User: The target is a sporulation protein from Bacillaceae.

Target sequence: MFKKCLHLLKIGSTNVDLVLDAYEYKSGELVTGYFEIKGGKLNQKIKRLECDLILKDTNTKKKQGIESATTILMTKTINSSEVTKIPFKYIIPTELQSTSKDFIYLFQTKIIFHDNLRDMDYDEIKICS

Starting nanobody, numbered sequentially along the chain: QVKLEESGGGLVQAGGSLRLSCAASERPLRILRMAWFRQAPGAEREFVAVIRTIRGRTYYADSVKGRFTISRDNAKVTVYLQMNNLKREDTAVYFCAVSLSPRDGTGPEDFDYWGQGTQVTVSS

Modelled complex:
Amino acid sequence: MFKKCLHLLKIGSTNVDLVLDAYEYKSGELVTGYFEIKGGKLNQKIKRLECDLILKDTNTKKKQGIESATTILMTKTINSSEVTKIPFKYIIPTELQSTSKDFIYLFQTKIIFHDNLRDMDYDEIKICS
Amino acid sequence: QVKLEESGGGLVQAGGSLRLSCAASERPLRILRMAWFRQAPGAEREFVAVIRTIRGRTYYADSVKGRFTISRDNAKVTVYLQMNNLKREDTAVYFCAVSLSPRDGTGPEDFDYWGQGTQVTVSS
Repeated sequence: MFKKCLHLLKIGSTNVDLVLDAYEYKSGELVTGYFEIKGGKLNQKIKRLECDLILKDTNTKKKQGIESATTILMTKTINSSEVTKIPFKYIIPTELQSTSKDFIYLFQTKIIFHDNLRDMDYDEIKICS
Repeated sequence: QVKLEESGGGLVQAGGSLRLSCAASERPLRILRMAWFRQAPGAEREFVAVIRTIRGRTYYADSVKGRFTISRDNAKVTVYLQMNNLKREDTAVYFCAVSLSPRDGTGPEDFDYWGQGTQVTVSS
């Protein structure tokens, strides 16, 4: 009922997804992939795209921003039903500990529109020894 | 949650050198910035230097550039301040500070945990 109405509203809006070429890395490795932006029912003007590396404590669920992986300032209008891909590259800092049972690493991707609406996505990665 | 312990303060002649240390004694979440501030009697706490734990970038107050060097030891979560060519104006209580945020601000409000301070006195 409420969830169905929210899904219908979401279907009409622009969204973002980060697509990675792999999901397990060693520290110091190059992460590659792309952002996929899918236009909704209406044209929307993108203000910026942000992607941050996040550490999440698995016990408390608290998130800590570690580093901005990229910030892209844009003036692009994404048209109805348009699909746009933007390359993503990020070198994992050598100072990061391997993933453990106590914490995980996420990329948090935000797309911010000029009307201050936002869409957000999370993508888990593992840092192996 | 994070406890900080400064050491290495003392009395030194003008033109001399001193090395401060600060160790984190708790196992925190990721400490992202480690910094030194100082406070002379009757003055506000002022920024001295900061180092990032990721990629190692440093930044210094203009008054100490070329004389002070901030560095750290990854293995022990320890930050150092090497102070060379000390001047009477460097006399202050020196505080270690850390931040759990990657933001670049250098005001006291930008740091989350503080040590109790160590006195540095530069005599003529």

All structures and binding outcomes here are computational predictions, and none comes from an assay.

What does L29→A + T53→Y do to the binder?

Model: L29, in CDR1, grazes target L55, D57 and Q64, while T53, in CDR2, grazes target E95. The variant comes out far behind in the prediction. Both new residues make only faint contact. Binder R30 and R72 gain salt bridges, but R30 loses its hydrogen bond to the target E95 backbone. These mixed changes do not clearly explain the drop, and the starting design remains the parent sequence.

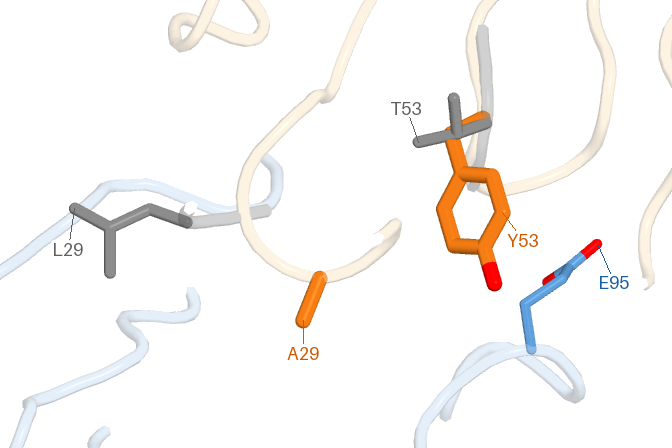
L29→A + T53→Y near target E95, with old side chains gray, new ones orange and target residues blue. Only one of the repeated predictions is pictured each time, with dashes for its possible hydrogen bonds; the text counts only contacts that most of the models share.

User: What about R30→T + I54→L?

Model: R30, in CDR1, rests on target I66, bonds to the E95 backbone and uses its own backbone to hydrogen-bond to Q64. I54, in CDR2, lies against target P93. The score is about level, so the parent sequence stays. T30 keeps only the Q64 bond and binder R55 packs less on target E67, while L54 adds target L96, so gains and losses may cancel.

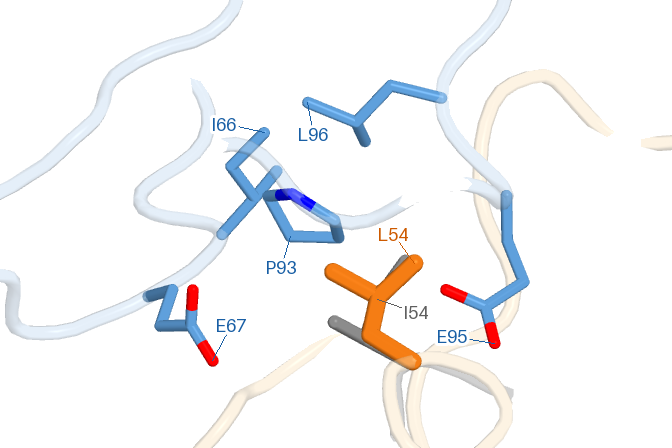
I54→L beside target P93 and L96.

User: And L32→D + I54→T?

Model: L32, in CDR1, sits against target I66, and I54 against target P93. This pair is far inferior by the score, with no reliable binding geometry predicted. Putting charged or polar groups against nonpolar side chains is probably costly, though neither edit can be blamed alone.

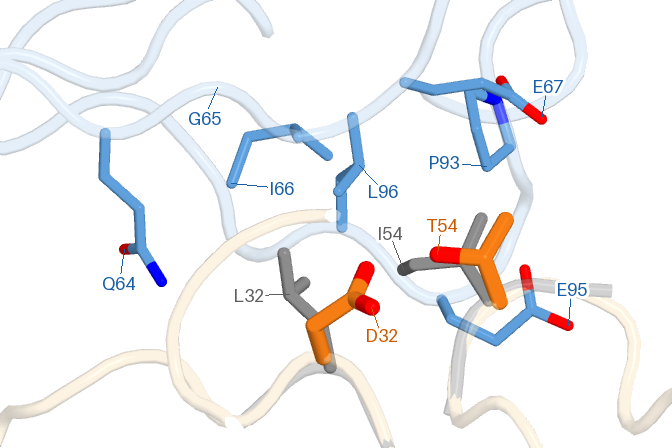
L32→D + I54→T, overlaid on the parent sequence's pose, near target I66 and P93.

User: How does T53→V + L100→F fare?

Model: T53 only brushes target E95, and L100, in CDR3, hydrogen-bonds through its backbone to target Q64. The prediction is essentially unchanged, and neither edit is kept. Both contacts persist, though binder R30 loses its bond to target E95. A backbone bond plausibly tolerates different side chains.

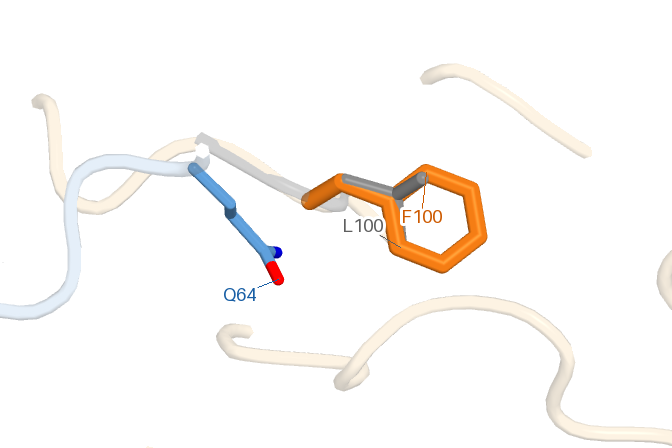
L100→F beside target Q64.

User: What happens with L29→F + P102→F?

Model: L29 has only its faint contacts, and P102, in CDR3, lies on target G65 and I66. The pair comes out ahead in the prediction and becomes the parent sequence. F29 settles against target K62 and Q64, while F102 covers target D52 and the strand from G65 to S68. The broad rings probably bury more surface, but their separate contributions are unknown.

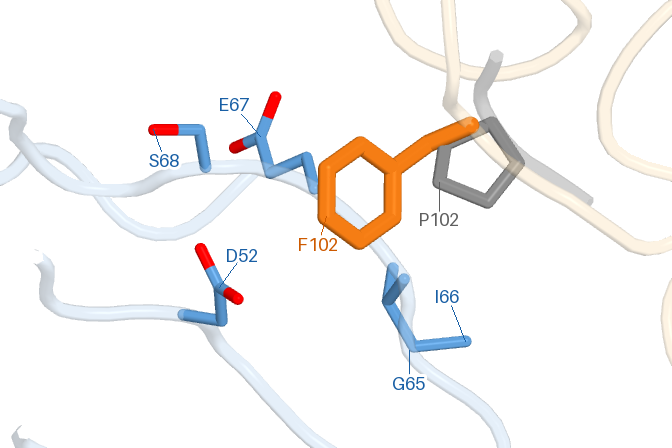
P102→F with target D52 and G65 to S68.

User: What does R30→Y + R55→N do?

Model: R30 now has just its backbone bond to target Q64. R55, in CDR2, lies against target E67 and P93, forms a salt bridge with E67, and hydrogen-bonds to the I91 backbone, while its own backbone bonds to E95. The variant falls far behind in the prediction. Y30 gains contacts with target L55, I66, Q97 and Y105, but N55 has only a hydrogen bond to target E67. Losing the arginine's network probably outweighs the gains.

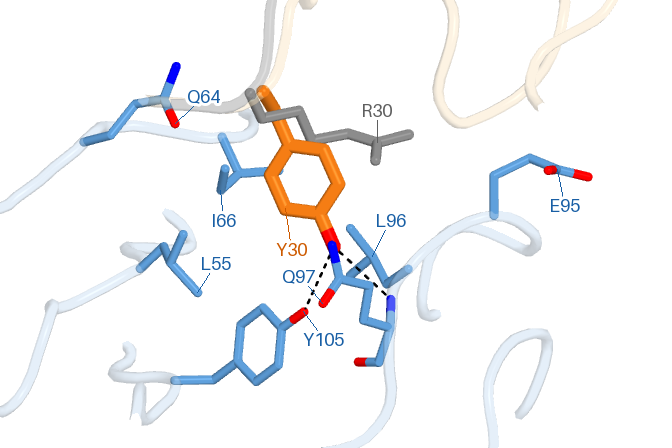
R30→Y among target L55, I66, Q97 and Y105.

User: And L32→A alone?

Model: L32 leans on target I66. By the score, alanine is far inferior. A32 no longer reaches that isoleucine and merely skims target Q64, which suggests that this hydrophobic contact is an important support.

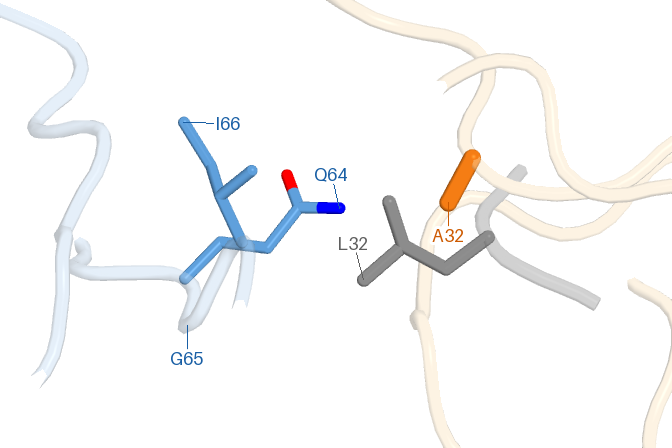
L32→A near target Q64, G65 and I66.

User: How about R55→W + L100→Q?

Model: R55 links target E67, I91, P93 and E95, and the L100 backbone bonds to target Q64. This round ends far behind in the prediction, without a trustworthy placement of the binder. Tryptophan cannot form the salt bridge, a likely cause, although Q100 may contribute.

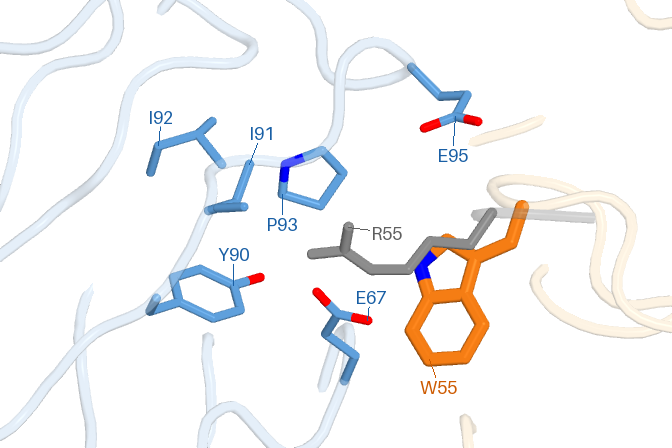
R55→W, overlaid on the parent sequence's pose, near target E67, I91 and P93.

User: What does R55→K give?

Model: The R55 side chain engages both the charge of target E67 and the backbone of I91. Lysine proves far inferior by the score. K55 preserves the salt bridge, the packing and the backbone bond to target E95, but loses the bond to target I91. Positive charge alone appears insufficient: arginine's branched guanidinium group can probably serve both partners where lysine's single amine cannot.

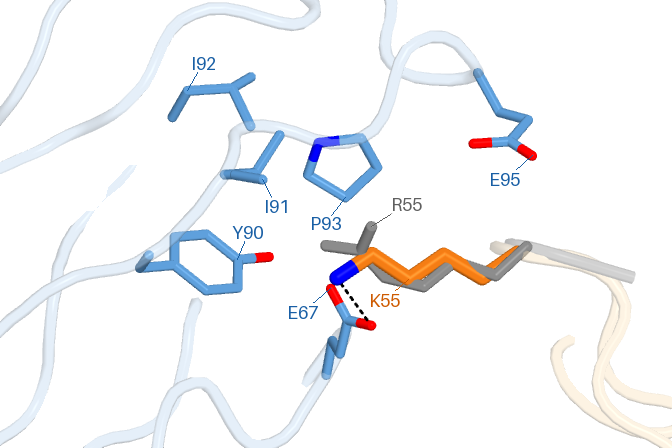
R55→K with target E67, I91, P93 and E95.

User: And R30→Q + L100→Y?

Model: Both old residues bond to target Q64 through their backbones. The prediction is roughly a tie, so the parent sequence stands. Both bonds survive, as expected of main-chain contacts. Binder F29 and I54 gain some packing and F102 loses target D52, with no evident net benefit.

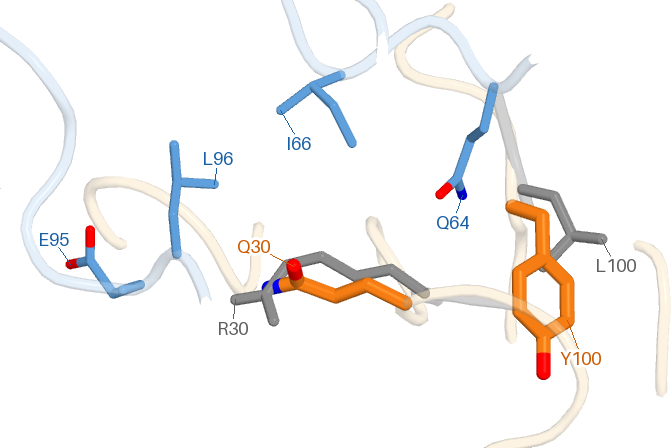
R30→Q + L100→Y near target Q64 and I66.

User: What about R55→N + L100→Y?

Model: R55 holds its network around target E67 and I91, and L100 its bond to target Q64. The result lands far behind in the prediction, and the modelled complex is uncertain. Since Y100 is tolerated in the previous round, the short, neutral N55 is the likelier cause.

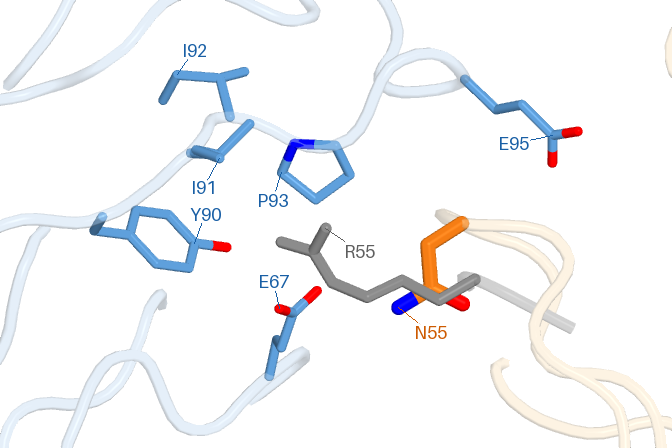
R55→N near target E67, I91 and P93.

User: How does I54→Y + R55→Y turn out?

Model: Both CDR2 residues touch target P93, with R55 also bonding to target E67, I91 and E95. The double tyrosine is far inferior by the score and yields no dependable pose. The missing arginine could be reason enough, so little can be said about Y54.

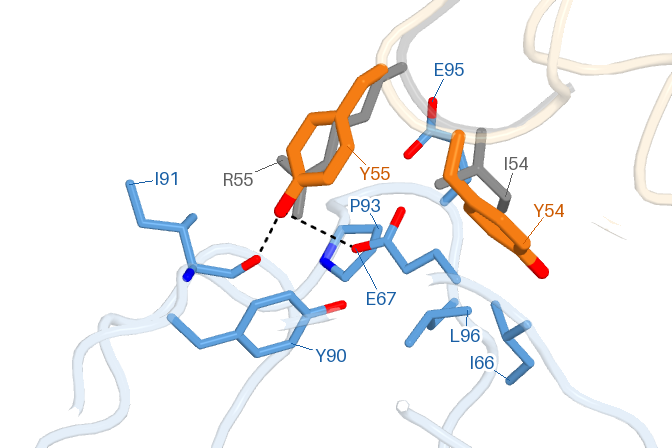
I54→Y + R55→Y near target E67, P93 and L96.

User: And R55→Q + F102→L?

Model: R55 bridges target E67 and I91, while F102 spans target D52 and G65 to S68. The prediction puts this variant far behind, with no clear docking arrangement. Glutamine removes the charge and leucine offers less surface, so both edits may hurt.

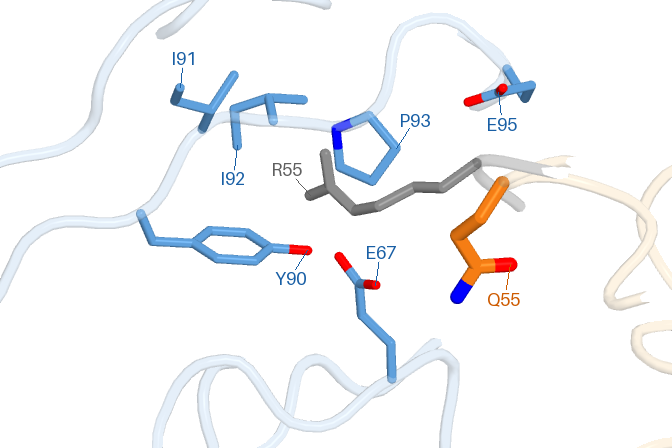
R55→Q, overlaid on the parent sequence's pose, near target E67, I91 and E95.

User: What comes of R30→L + T53→K?

Model: R30 offers its backbone bond to target Q64, and T53 lightly touches target E95. The pair is superior by the score and becomes the parent sequence. L30 keeps the bond and adds packing against target L55, while binder I54 gains target I66 and L96. K53 still only grazes target E95. Better hydrophobic packing and a positive charge near that glutamate may both help, but this round cannot separate them.

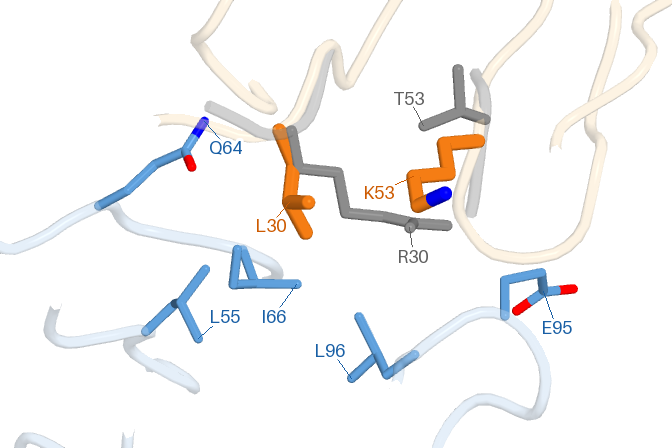
R30→L + T53→K with target L55, Q64 and E95.

User: What about P28→I?

Model: P28, in CDR1, makes only glancing contact with target D57. Isoleucine comes out ahead in the prediction and joins the parent sequence. I28 lies against target D57, D102 and F103, while binder F29 gains target L55 and binder L30 gains target I66. The larger nonpolar side chain seems to extend the interface, and removing proline may also let the loop settle.

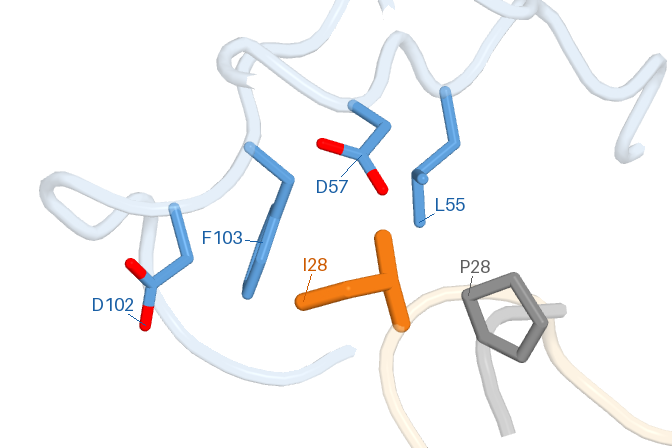
P28→I with target L55, D57, D102 and F103.

User: And F29→L + I54→V?

Model: F29 now covers target L55 and K62 to Q64, and I54 meets target I66, P93 and L96. The score hardly moves, and the parent sequence is retained. L29 keeps only target Q64 and V54 only target P93, while binder L32 gains packing on target Q64. The contacts do not readily explain why so much lost packing costs so little.

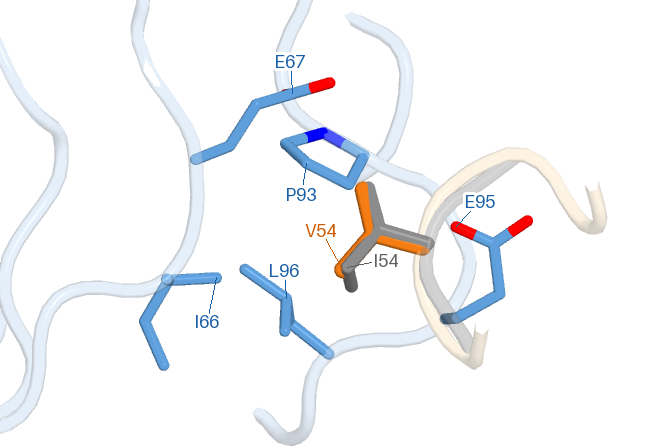
I54→V near target I66, P93 and L96.

User: How does I54→R + F102→Y do?

Model: I54 occupies the nonpolar patch of target I66, P93 and L96, and F102 lies along target G65 to S68. The variant is far inferior by the score, and its placement is unreliable. A charge on that patch may be unfavorable, as may the added hydroxyl of Y102, but neither is tested alone.

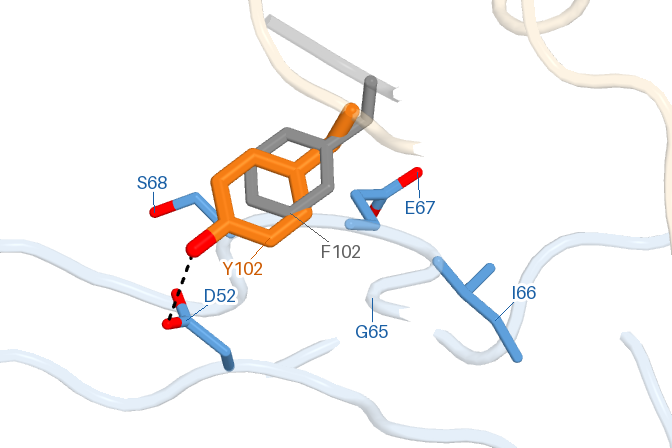
F102→Y near target D52 and G65 to S68.

User: What does K53→T do?

Model: K53 only skims target E95. Restoring threonine comes out behind in the prediction, so lysine stays. T53 makes the same faint contact, but binder I28 loses target F103, and binder I54 loses target I66 and L96. This isolates a benefit from K53, perhaps through loop positioning or longer-range attraction to target E95.

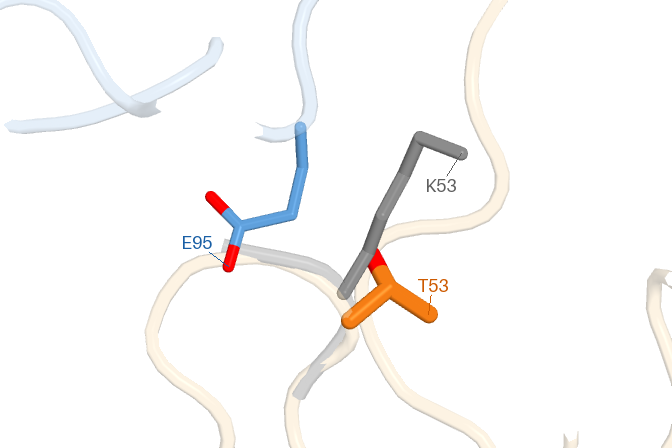
K53→T beside target E95.

User: Which design is best overall?

Model: It carries P28→I + L29→F + R30→L + T53→K + P102→F. It comes out far ahead of the starting design in the prediction, with a confidently modelled interface.

Its sequence: QVKLEESGGGLVQAGGSLRLSCAASERIFLILRMAWFRQAPGAEREFVAVIRKIRGRTYYADSVKGRFTISRDNAKVTVYLQMNNLKREDTAVYFCAVSLSFRDGTGPEDFDYWGQGTQVTVSS

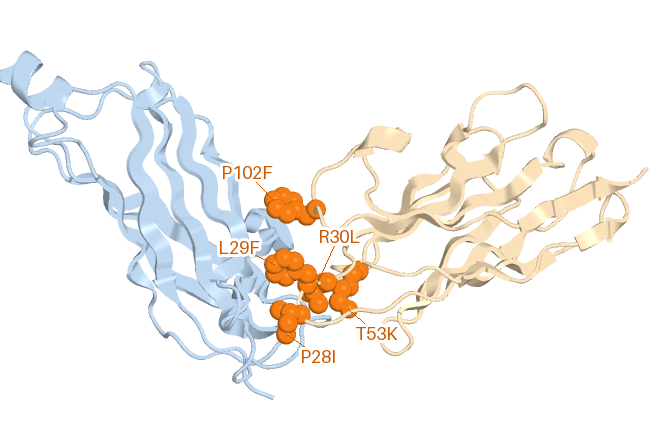
The whole final complex, with the target pale blue, the binder pale orange and side chains that differ from the start as orange spheres.

User: What does this target want from a binder?

Model: The predictions favor nonpolar packing around target I66 together with a specific polar anchor. That anchor is binder R55, which pairs with target E67 and bonds to the I91 backbone. Every variant replacing it falls far behind, even the single edit to lysine.

In CDR1, they favor L32 against target I66, and I28 against target D57, D102 and F103. Binder F29 and L30 add packing around target L55, though each arrives with another edit. In CDR2, they favor K53 near target E95 and an aliphatic residue at 54 against target P93. In CDR3, the best design lays F102 along target G65 to S68, and binder R103 forms a salt bridge with target D52. Binder positions 30 and 100 hold target Q64 through their backbones and accept several side chains.

For predicted binding, avoid replacing binder R55 or shrinking L32, and be wary of polar or charged residues at binder positions 32 and 54.